User: The target is an HTH merR-type domain-containing protein: MYTFDDVIQELDFVISLKTLKNWANKIEKLTDTRFVRKYEKNTTGRSYGYKVFSFDQIEQFKKLVFMREQNISLEKAILSAFLSNEEKEQMETIEIRKKEYEEFRNDTKQLIKLAKKVLEENEQLKSKILSIEEMVKNKQAAT

The starting antibody Fv is: VH: QVQLVQSGAEVKKPGASVKVSCKASGYTFTKYGMSWVRQAPGQGLEWMGVIYPGGNTLYAQKLQGRVTMTTDTSTSTAYMELRSLRSDDTAVYYCARRKRGSLDVWGQGTTVTVSS VL: DIQMTQSPSSLSASVGDRVTITCRASEDIEGYPSWYQQKPGKAPKLLIYATDKLETGVPSRFSGSGSGTDFTLTISSLQPEDFATYYCQQNFPRSTFGQGTKLEIK

Co-folded model of the target and the binder:
Amino acid sequence: MYTFDDVIQELDFVISLKTLKNWANKIEKLTDTRFVRKYEKNTTGRSYGYKVFSFDQIEQFKKLVFMREQNISLEKAILSAFLSNEEKEQMETIEIRKKEYEEFRNDTKQLIKLAKKVLEENEQLKSKILSIEEMVKNKQAAT
Amino acid sequence: QVQLVQSGAEVKKPGASVKVSCKASGYTFTKYGMSWVRQAPGQGLEWMGVIYPGGNTLYAQKLQGRVTMTTDTSTSTAYMELRSLRSDDTAVYYCARRKRGSLDVWGQGTTVTVSS
Amino acid sequence: DIQMTQSPSSLSASVGDRVTITCRASEDIEGYPSWYQQKPGKAPKLLIYATDKLETGVPSRFSGSGSGTDFTLTISSLQPEDFATYYCQQNFPRSTFGQGTKLEIK
Repeated sequence: MYTFDDVIQELDFVISLKTLKNWANKIEKLTDTRFVRKYEKNTTGRSYGYKVFSFDQIEQFKKLVFMREQNISLEKAILSAFLSNEEKEQMETIEIRKKEYEEFRNDTKQLIKLAKKVLEENEQLKSKILSIEEMVKNKQAAT
Repeated sequence: QVQLVQSGAEVKKPGASVKVSCKASGYTFTKYGMSWVRQAPGQGLEWMGVIYPGGNTLYAQKLQGRVTMTTDTSTSTAYMELRSLRSDDTAVYYCARRKRGSLDVWGQGTTVTVSS
Repeated sequence: DIQMTQSPSSLSASVGDRVTITCRASEDIEGYPSWYQQKPGKAPKLLIYATDKLETGVPSRFSGSGSGTDFTLTISSLQPEDFATYYCQQNFPRSTFGQGTKLEIK
């Protein structure tokens, strides 16, 4: 297993340690990848944890660096390098369903708005008809 | 031991192209990328782009469309071609090896003069 | 694109002085900055890589530091051969040099 410092050396210092730590955190946030942690005691006897990485994960970090060098956004690069094929398929399906739901919801809102407008115009027309009926009635009474 | 030797000075007219070579020795050429940096007379350093092992390139935005960087691994030589030359392309052009995110070995520079 | 702004643009100093040159990025950089020395008519020479690591053959009077957007190059006791122009560089994913700092004999 490899440390952060080992990964920095394998990446030939092209990114900083701070950036690598930020990337590792974001990878765990965006994907199902969970990095192995080791725990050691410091000189005061307190236990502390640090992430360690496999050889395969170093190759995934190299792919991530390559994609960032091609001006691909960090999120897209993480998803490409660390997301499994199953996770990719699931996220694409969720994205499509979310988009479809939003379109349906928007269409429904427009239909409700139109229906309210039609109902309002119907009430206005009813009022006009009643007014005309009263005019006709008065005209007949006068003779 | 590590050395980058560039081709000689060039004088060009506006609208022409120039191709500068950079021959590497003393290291495994295919292990590192090669960057190109230029410097106009009396001015600072301007990064032009990089060619990585495997042939992928990344160019400075202002030069996109006018510059092509290539390598010949059989001769350990990198090339930079700049097209549609203008007078403000007059500069010294450097190749430099990319290692540890930095440019650790530089060529001697190639003067390109663009004049009518 | 990330802009790298050096301070000062020029500096006059005497042999033995302590000199500090500052480089500020327009936003947090993802790589490590590096520092270069260039003398007239010569190619630049790498001094510092990975923020604070001396390149082979560079005298220990040179040091680098910084994080985030603010980085410095320090020469602890200026020598006659140190009068040159100095450049910082950020190098990921695209590279940007600072405009340079010319260090002159007072």

Model: All structures and binding effects here are computed, not measured.

User: Numbering each chain sequentially, with H: and L: for the antibody and no prefix for the target, what does L:F92->I do?

Model: L:F92, in CDR-L3, rests against I15, W23, V65, R68 and E69. With isoleucine, predicted affinity decreases sharply. No reliable binding pose emerges, which suggests that a smaller, branched side chain cannot replace the ring across this largely hydrophobic patch.

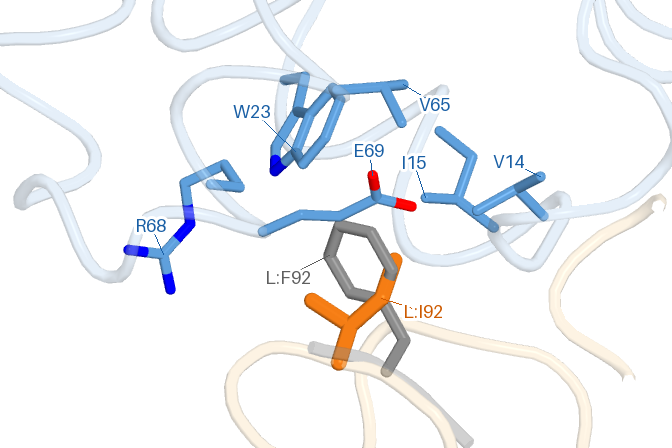
L:F92->I beside V14, I15, W23, V65, R68 and E69, with the old side chain gray, the new one orange and target residues blue. These views use one predicted model apiece and draw its polar contacts as dashes; only those that persist from model to model count as bonds in the text.

User: What about L:F92->P?

Model: This replaces the same ring on the same patch, and again brings a large decrease in predicted affinity. The binder's placement is uncertain. Proline probably covers too little surface and may also constrain the loop.

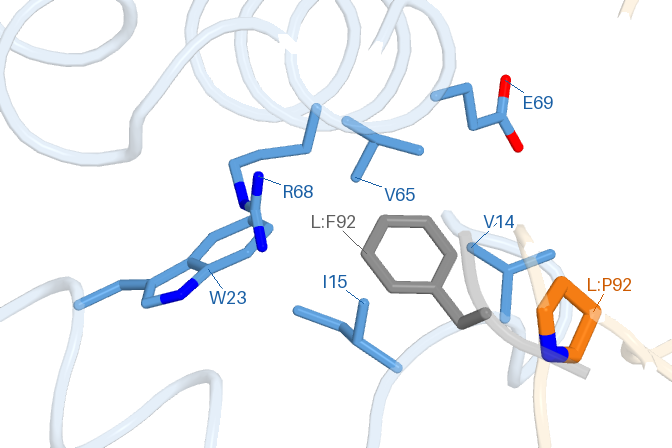
L:F92->P laid onto the template's pose, with V14, I15, W23, V65, R68 and E69.

User: How does L:G31->Q + L:Y32->V fare?

Model: In CDR-L1, L:G31 grazes V14, I15 and S16, while L:Y32 lies against F13, I15 and S16 and hydrogen-bonds to the L17 backbone. Predicted affinity decreases steeply, leaving no dependable pose. Crowding by glutamine, loss of the tyrosine, or both could be responsible.

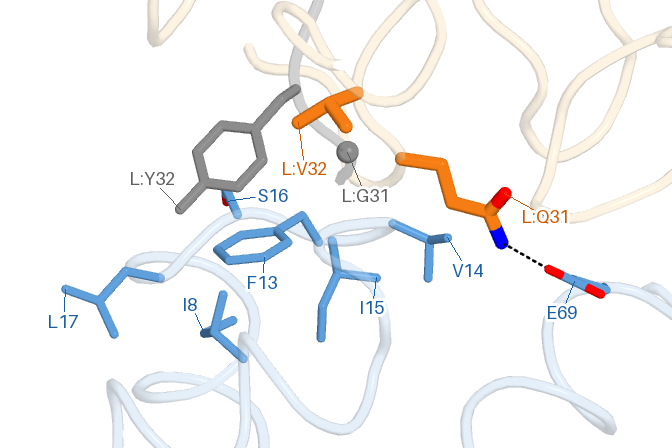
L:G31->Q + L:Y32->V with I8, F13, V14, I15, S16, L17 and E69.

User: And H:Y32->K + L:D28->R?

Model: H:Y32, in CDR-H1, has no consistent target contact, and L:D28, in CDR-L1, only brushes K18. The pair decreases predicted affinity. The new lysine finds no steady partner, and arginine still brushes K18. Placing positive charge near K18 may be unfavorable, but neither substitution is tested alone.

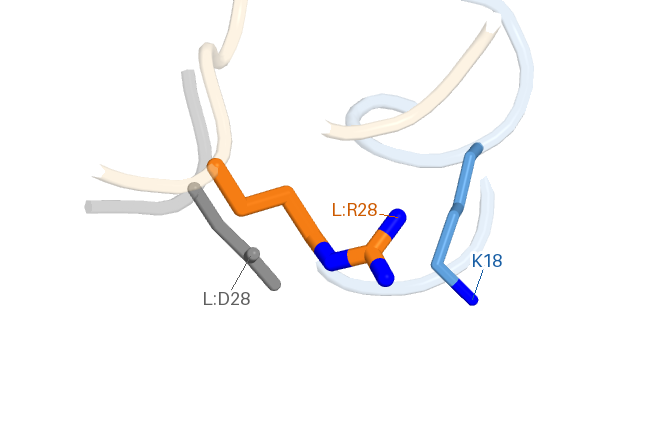
L:D28->R beside K18.

User: What happens with L:I29->L?

Model: This CDR-L1 isoleucine makes only glancing contact with T19. Predicted affinity is essentially unchanged, so the starting design remains the template for further substitutions. Leucine grazes T19 too, as suits a similar side chain at the margin. Elsewhere, H:N56 loses its contact with F66 at no evident cost.

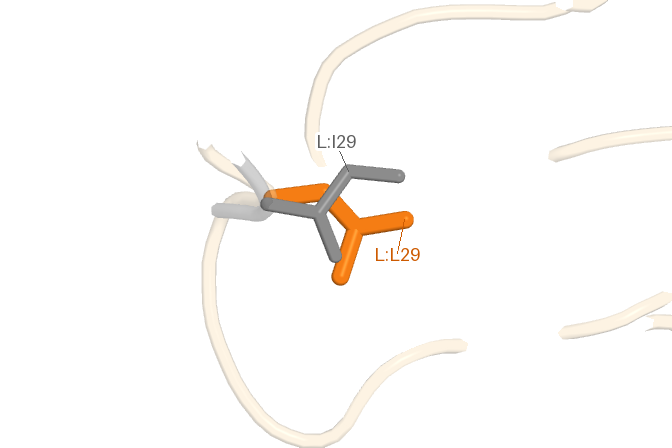
L:I29->L with the template laid onto the new pose and no target residue close enough to draw.

User: What does H:G33->S + H:Y52->F do?

Model: H:G33, in CDR-H1, has no stable contact, while H:Y52, in CDR-H2, leans on E69. Predicted affinity increases, and this design becomes the template. Phenylalanine keeps the E69 contact, serine makes no steady one, and L:A50 now meets F13. The tyrosine hydroxyl seems dispensable, and serine might adjust the loops, but their contributions cannot be separated.

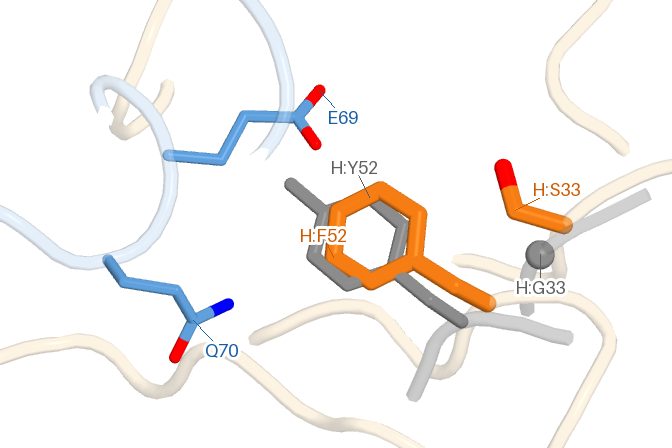
H:G33->S + H:Y52->F with E69 and Q70.

User: How about H:R100->K?

Model: In the template, this CDR-H3 arginine has a backbone hydrogen bond with D12. Lysine increases predicted affinity and is carried forward. The same bond persists, so the contacts do not explain the gain. Perhaps a slimmer positive side chain fits more easily near the acidic D12.

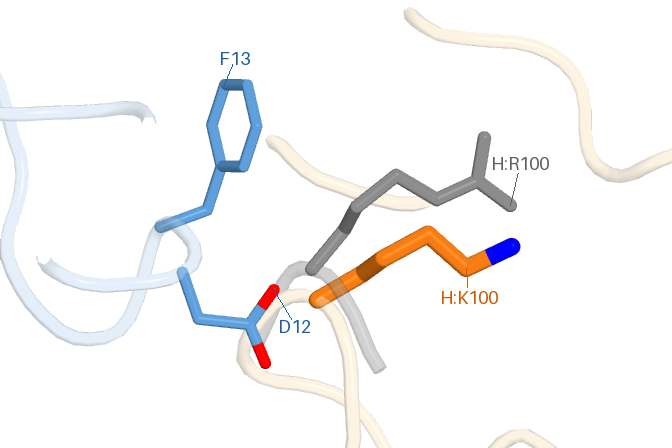
H:R100->K beside D12 and F13.

User: What comes of H:Y32->D + H:K100->R?

Model: H:Y32 now skims D12, and H:K100 has its backbone bond to that residue. Here predicted affinity decreases. Aspartate has no lasting contact, while arginine retains the bond. Undoing the favorable lysine substitution probably contributes, and negative charge near D12 might add to the loss.

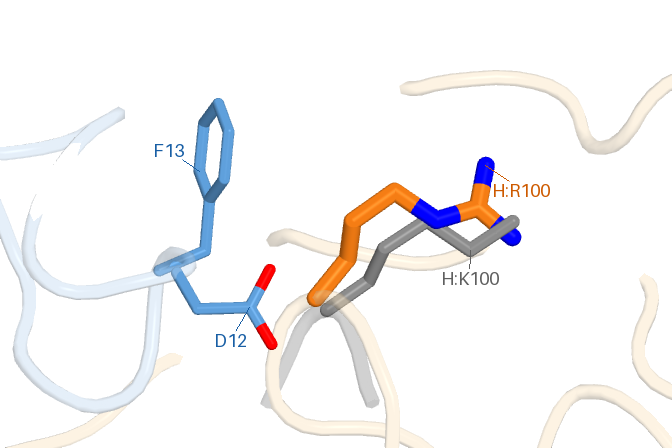
H:K100->R beside D12 and F13.

User: And L:G31->N?

Model: The glycine lightly touches V14, I15 and S16. Asparagine decreases predicted affinity. It keeps those faint contacts, but L:F92 loses its hold on V65. A side chain here may shift the neighboring loops against the target, or disfavor a backbone shape that glycine allows.

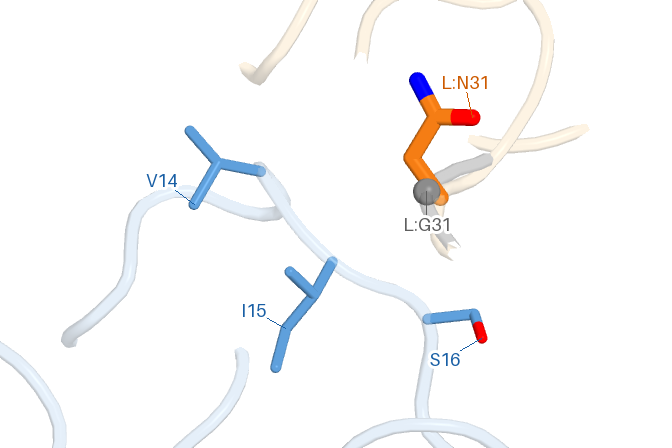
L:G31->N with V14, I15 and S16.

User: What is the effect of H:G101->M + L:I29->Q?

Model: H:G101, in CDR-H3, bonds backbone to backbone with D12, and L:I29 grazes T19. There is a large decrease in predicted affinity, with no trustworthy pose. Methionine may obstruct the close backbone approach, or polar glutamine may unsettle CDR-L1.

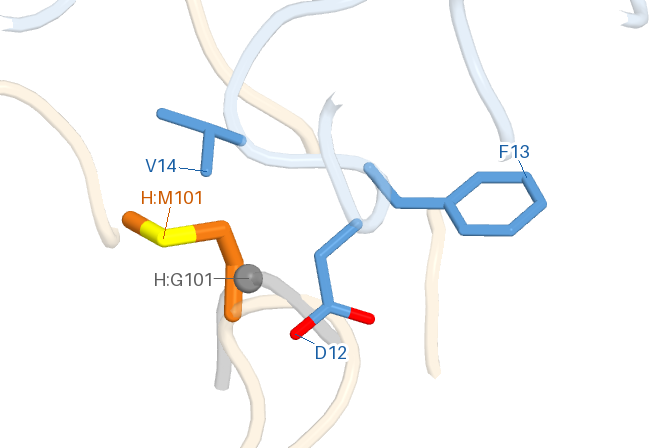
H:G101->M with D12, F13 and V14.

User: What does L:Y32->V do alone?

Model: The tyrosine covers F13, I15 and S16 and bonds to the L17 backbone. Predicted affinity decreases greatly without it. Valine reaches only S16, and L:E30 loses a backbone hydrogen bond to S16. Tyrosine's ring and hydroxyl apparently anchor this loop, and losing them could account for the earlier result with L:G31->Q + L:Y32->V.

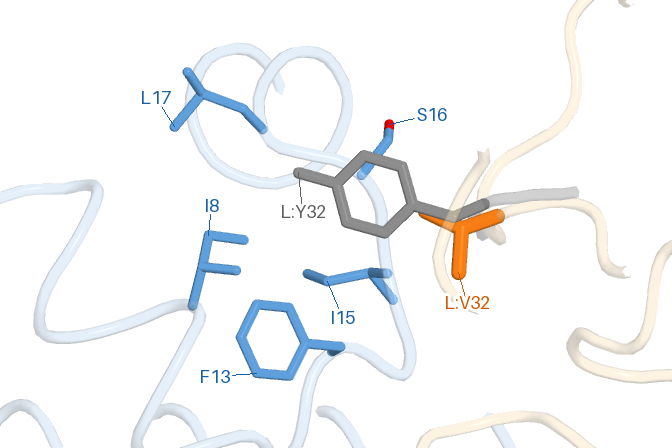
L:Y32->V with I8, F13, I15, S16 and L17.

User: How does L:E30->Y + L:F92->E turn out?

Model: L:E30, in CDR-L1, has backbone hydrogen bonds with S16 and T19, rests on T19 and forms a salt bridge with R68. L:F92 occupies its patch, now including V14. Predicted affinity decreases markedly, and the pose is unresolved. Removing the salt bridge and putting charge on a hydrophobic surface are both plausible causes.

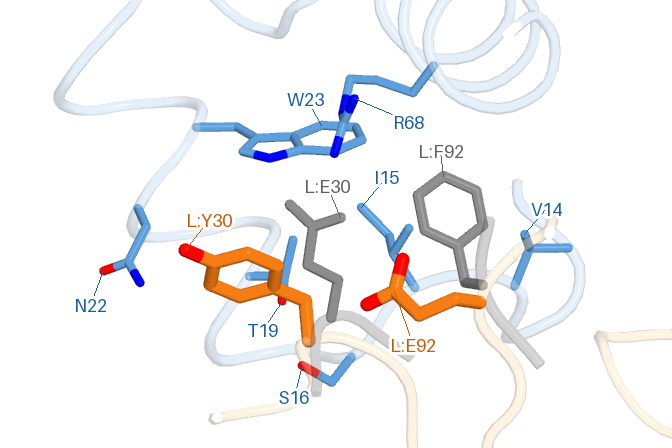
L:E30->Y + L:F92->E laid onto the template's pose, with V14, I15, S16, T19, N22, W23 and R68.

User: What about H:N56->L + L:F92->Y?

Model: H:N56, in CDR-H2, sits against F66 and Q70, and L:F92 against V14, I15, W23, V65, R68 and E69. This design decreases predicted affinity sharply. Yet those contacts all survive, and tyrosine adds a hydrogen bond to the V65 backbone, so contacts alone leave the loss unexplained. Burying the hydroxyl may cost more than the bond returns, or leucine may suit its loop poorly.

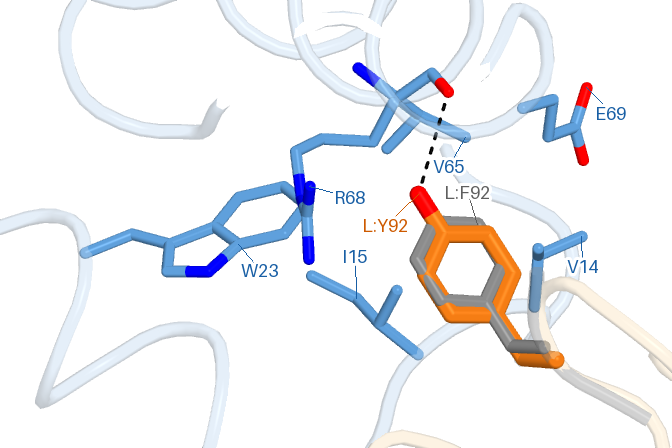
L:F92->Y with V14, I15, W23, V65, R68 and E69.

User: And H:K99->A + H:L103->F?

Model: Both lie in CDR-H3, where H:K99 just reaches D12 and H:L103 has no regular target contact. Predicted affinity increases, making this the new template. Alanine still grazes D12, and phenylalanine gains no steady contact. The benefit may be indirect, through loop shape or packing within the antibody, and could come from either substitution.

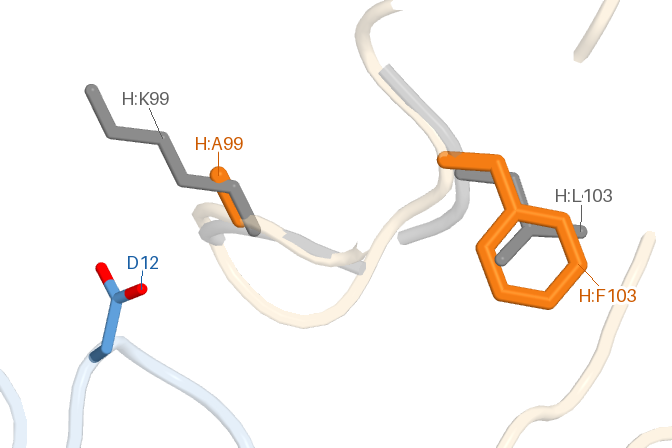
H:K99->A + H:L103->F with D12.

User: What does L:I29->L do on this template?

Model: Isoleucine still skims T19. Predicted affinity stays about level, and the substitution is not kept. Leucine brushes S16 as well as T19, probably too lightly to matter.

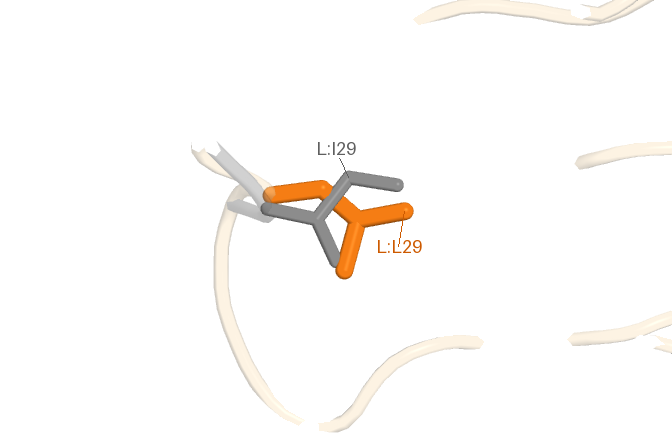
L:I29->L, with no target residue near enough to draw.

User: Which design is best overall?

Model: The one carrying H:G33->S + H:Y52->F + H:K99->A + H:R100->K + H:L103->F, whose predicted affinity increases greatly over the start. Its sequence is: VH: QVQLVQSGAEVKKPGASVKVSCKASGYTFTKYSMSWVRQAPGQGLEWMGVIFPGGNTLYAQKLQGRVTMTTDTSTSTAYMELRSLRSDDTAVYYCARRAKGSFDVWGQGTTVTVSS VL: DIQMTQSPSSLSASVGDRVTITCRASEDIEGYPSWYQQKPGKAPKLLIYATDKLETGVPSRFSGSGSGTDFTLTISSLQPEDFATYYCQQNFPRSTFGQGTKLEIK

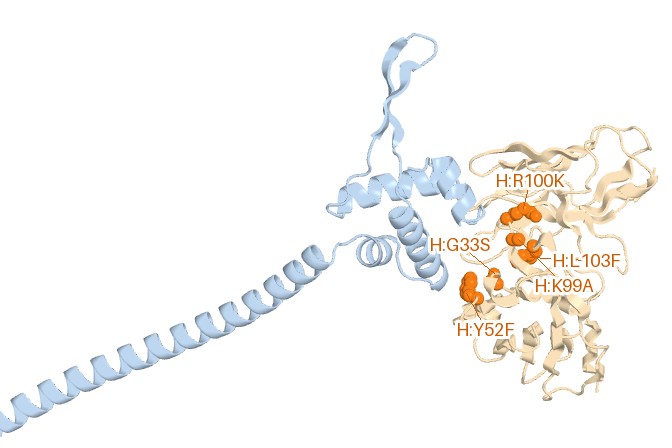
The final complex, with the target pale blue, the binder pale orange and side chains that differ from the start as orange spheres.

User: What does this target want from a binder?

Model: The predictions favor aromatic anchors on the light chain: phenylalanine at L:92 against the patch around I15, W23 and V65, and tyrosine at L:32 spanning F13, I15 and S16 and bonding to the L17 backbone. In the confidently modelled final interface, complementary charges surround them, with L:E30 pairing with R68, L:D28 with K18 and H:R98 with E69. L:Y49, L:A50 and L:K53 gather around F13, while H:F52 meets E69 and H:N56 meets Q70.

Lysine is preferred to arginine at H:100, which joins H:G101 in backbone bonds to D12. All the predicted gains come from heavy-chain substitutions that hardly alter their own contacts.

The predictions argue against shrinking either aromatic anchor or replacing L:G31 with a larger residue. Less certainly, because the evidence comes from paired substitutions, they also disfavor polar groups at L:92, bulk at H:101 and losing the acidic side chains at L:28 and L:30.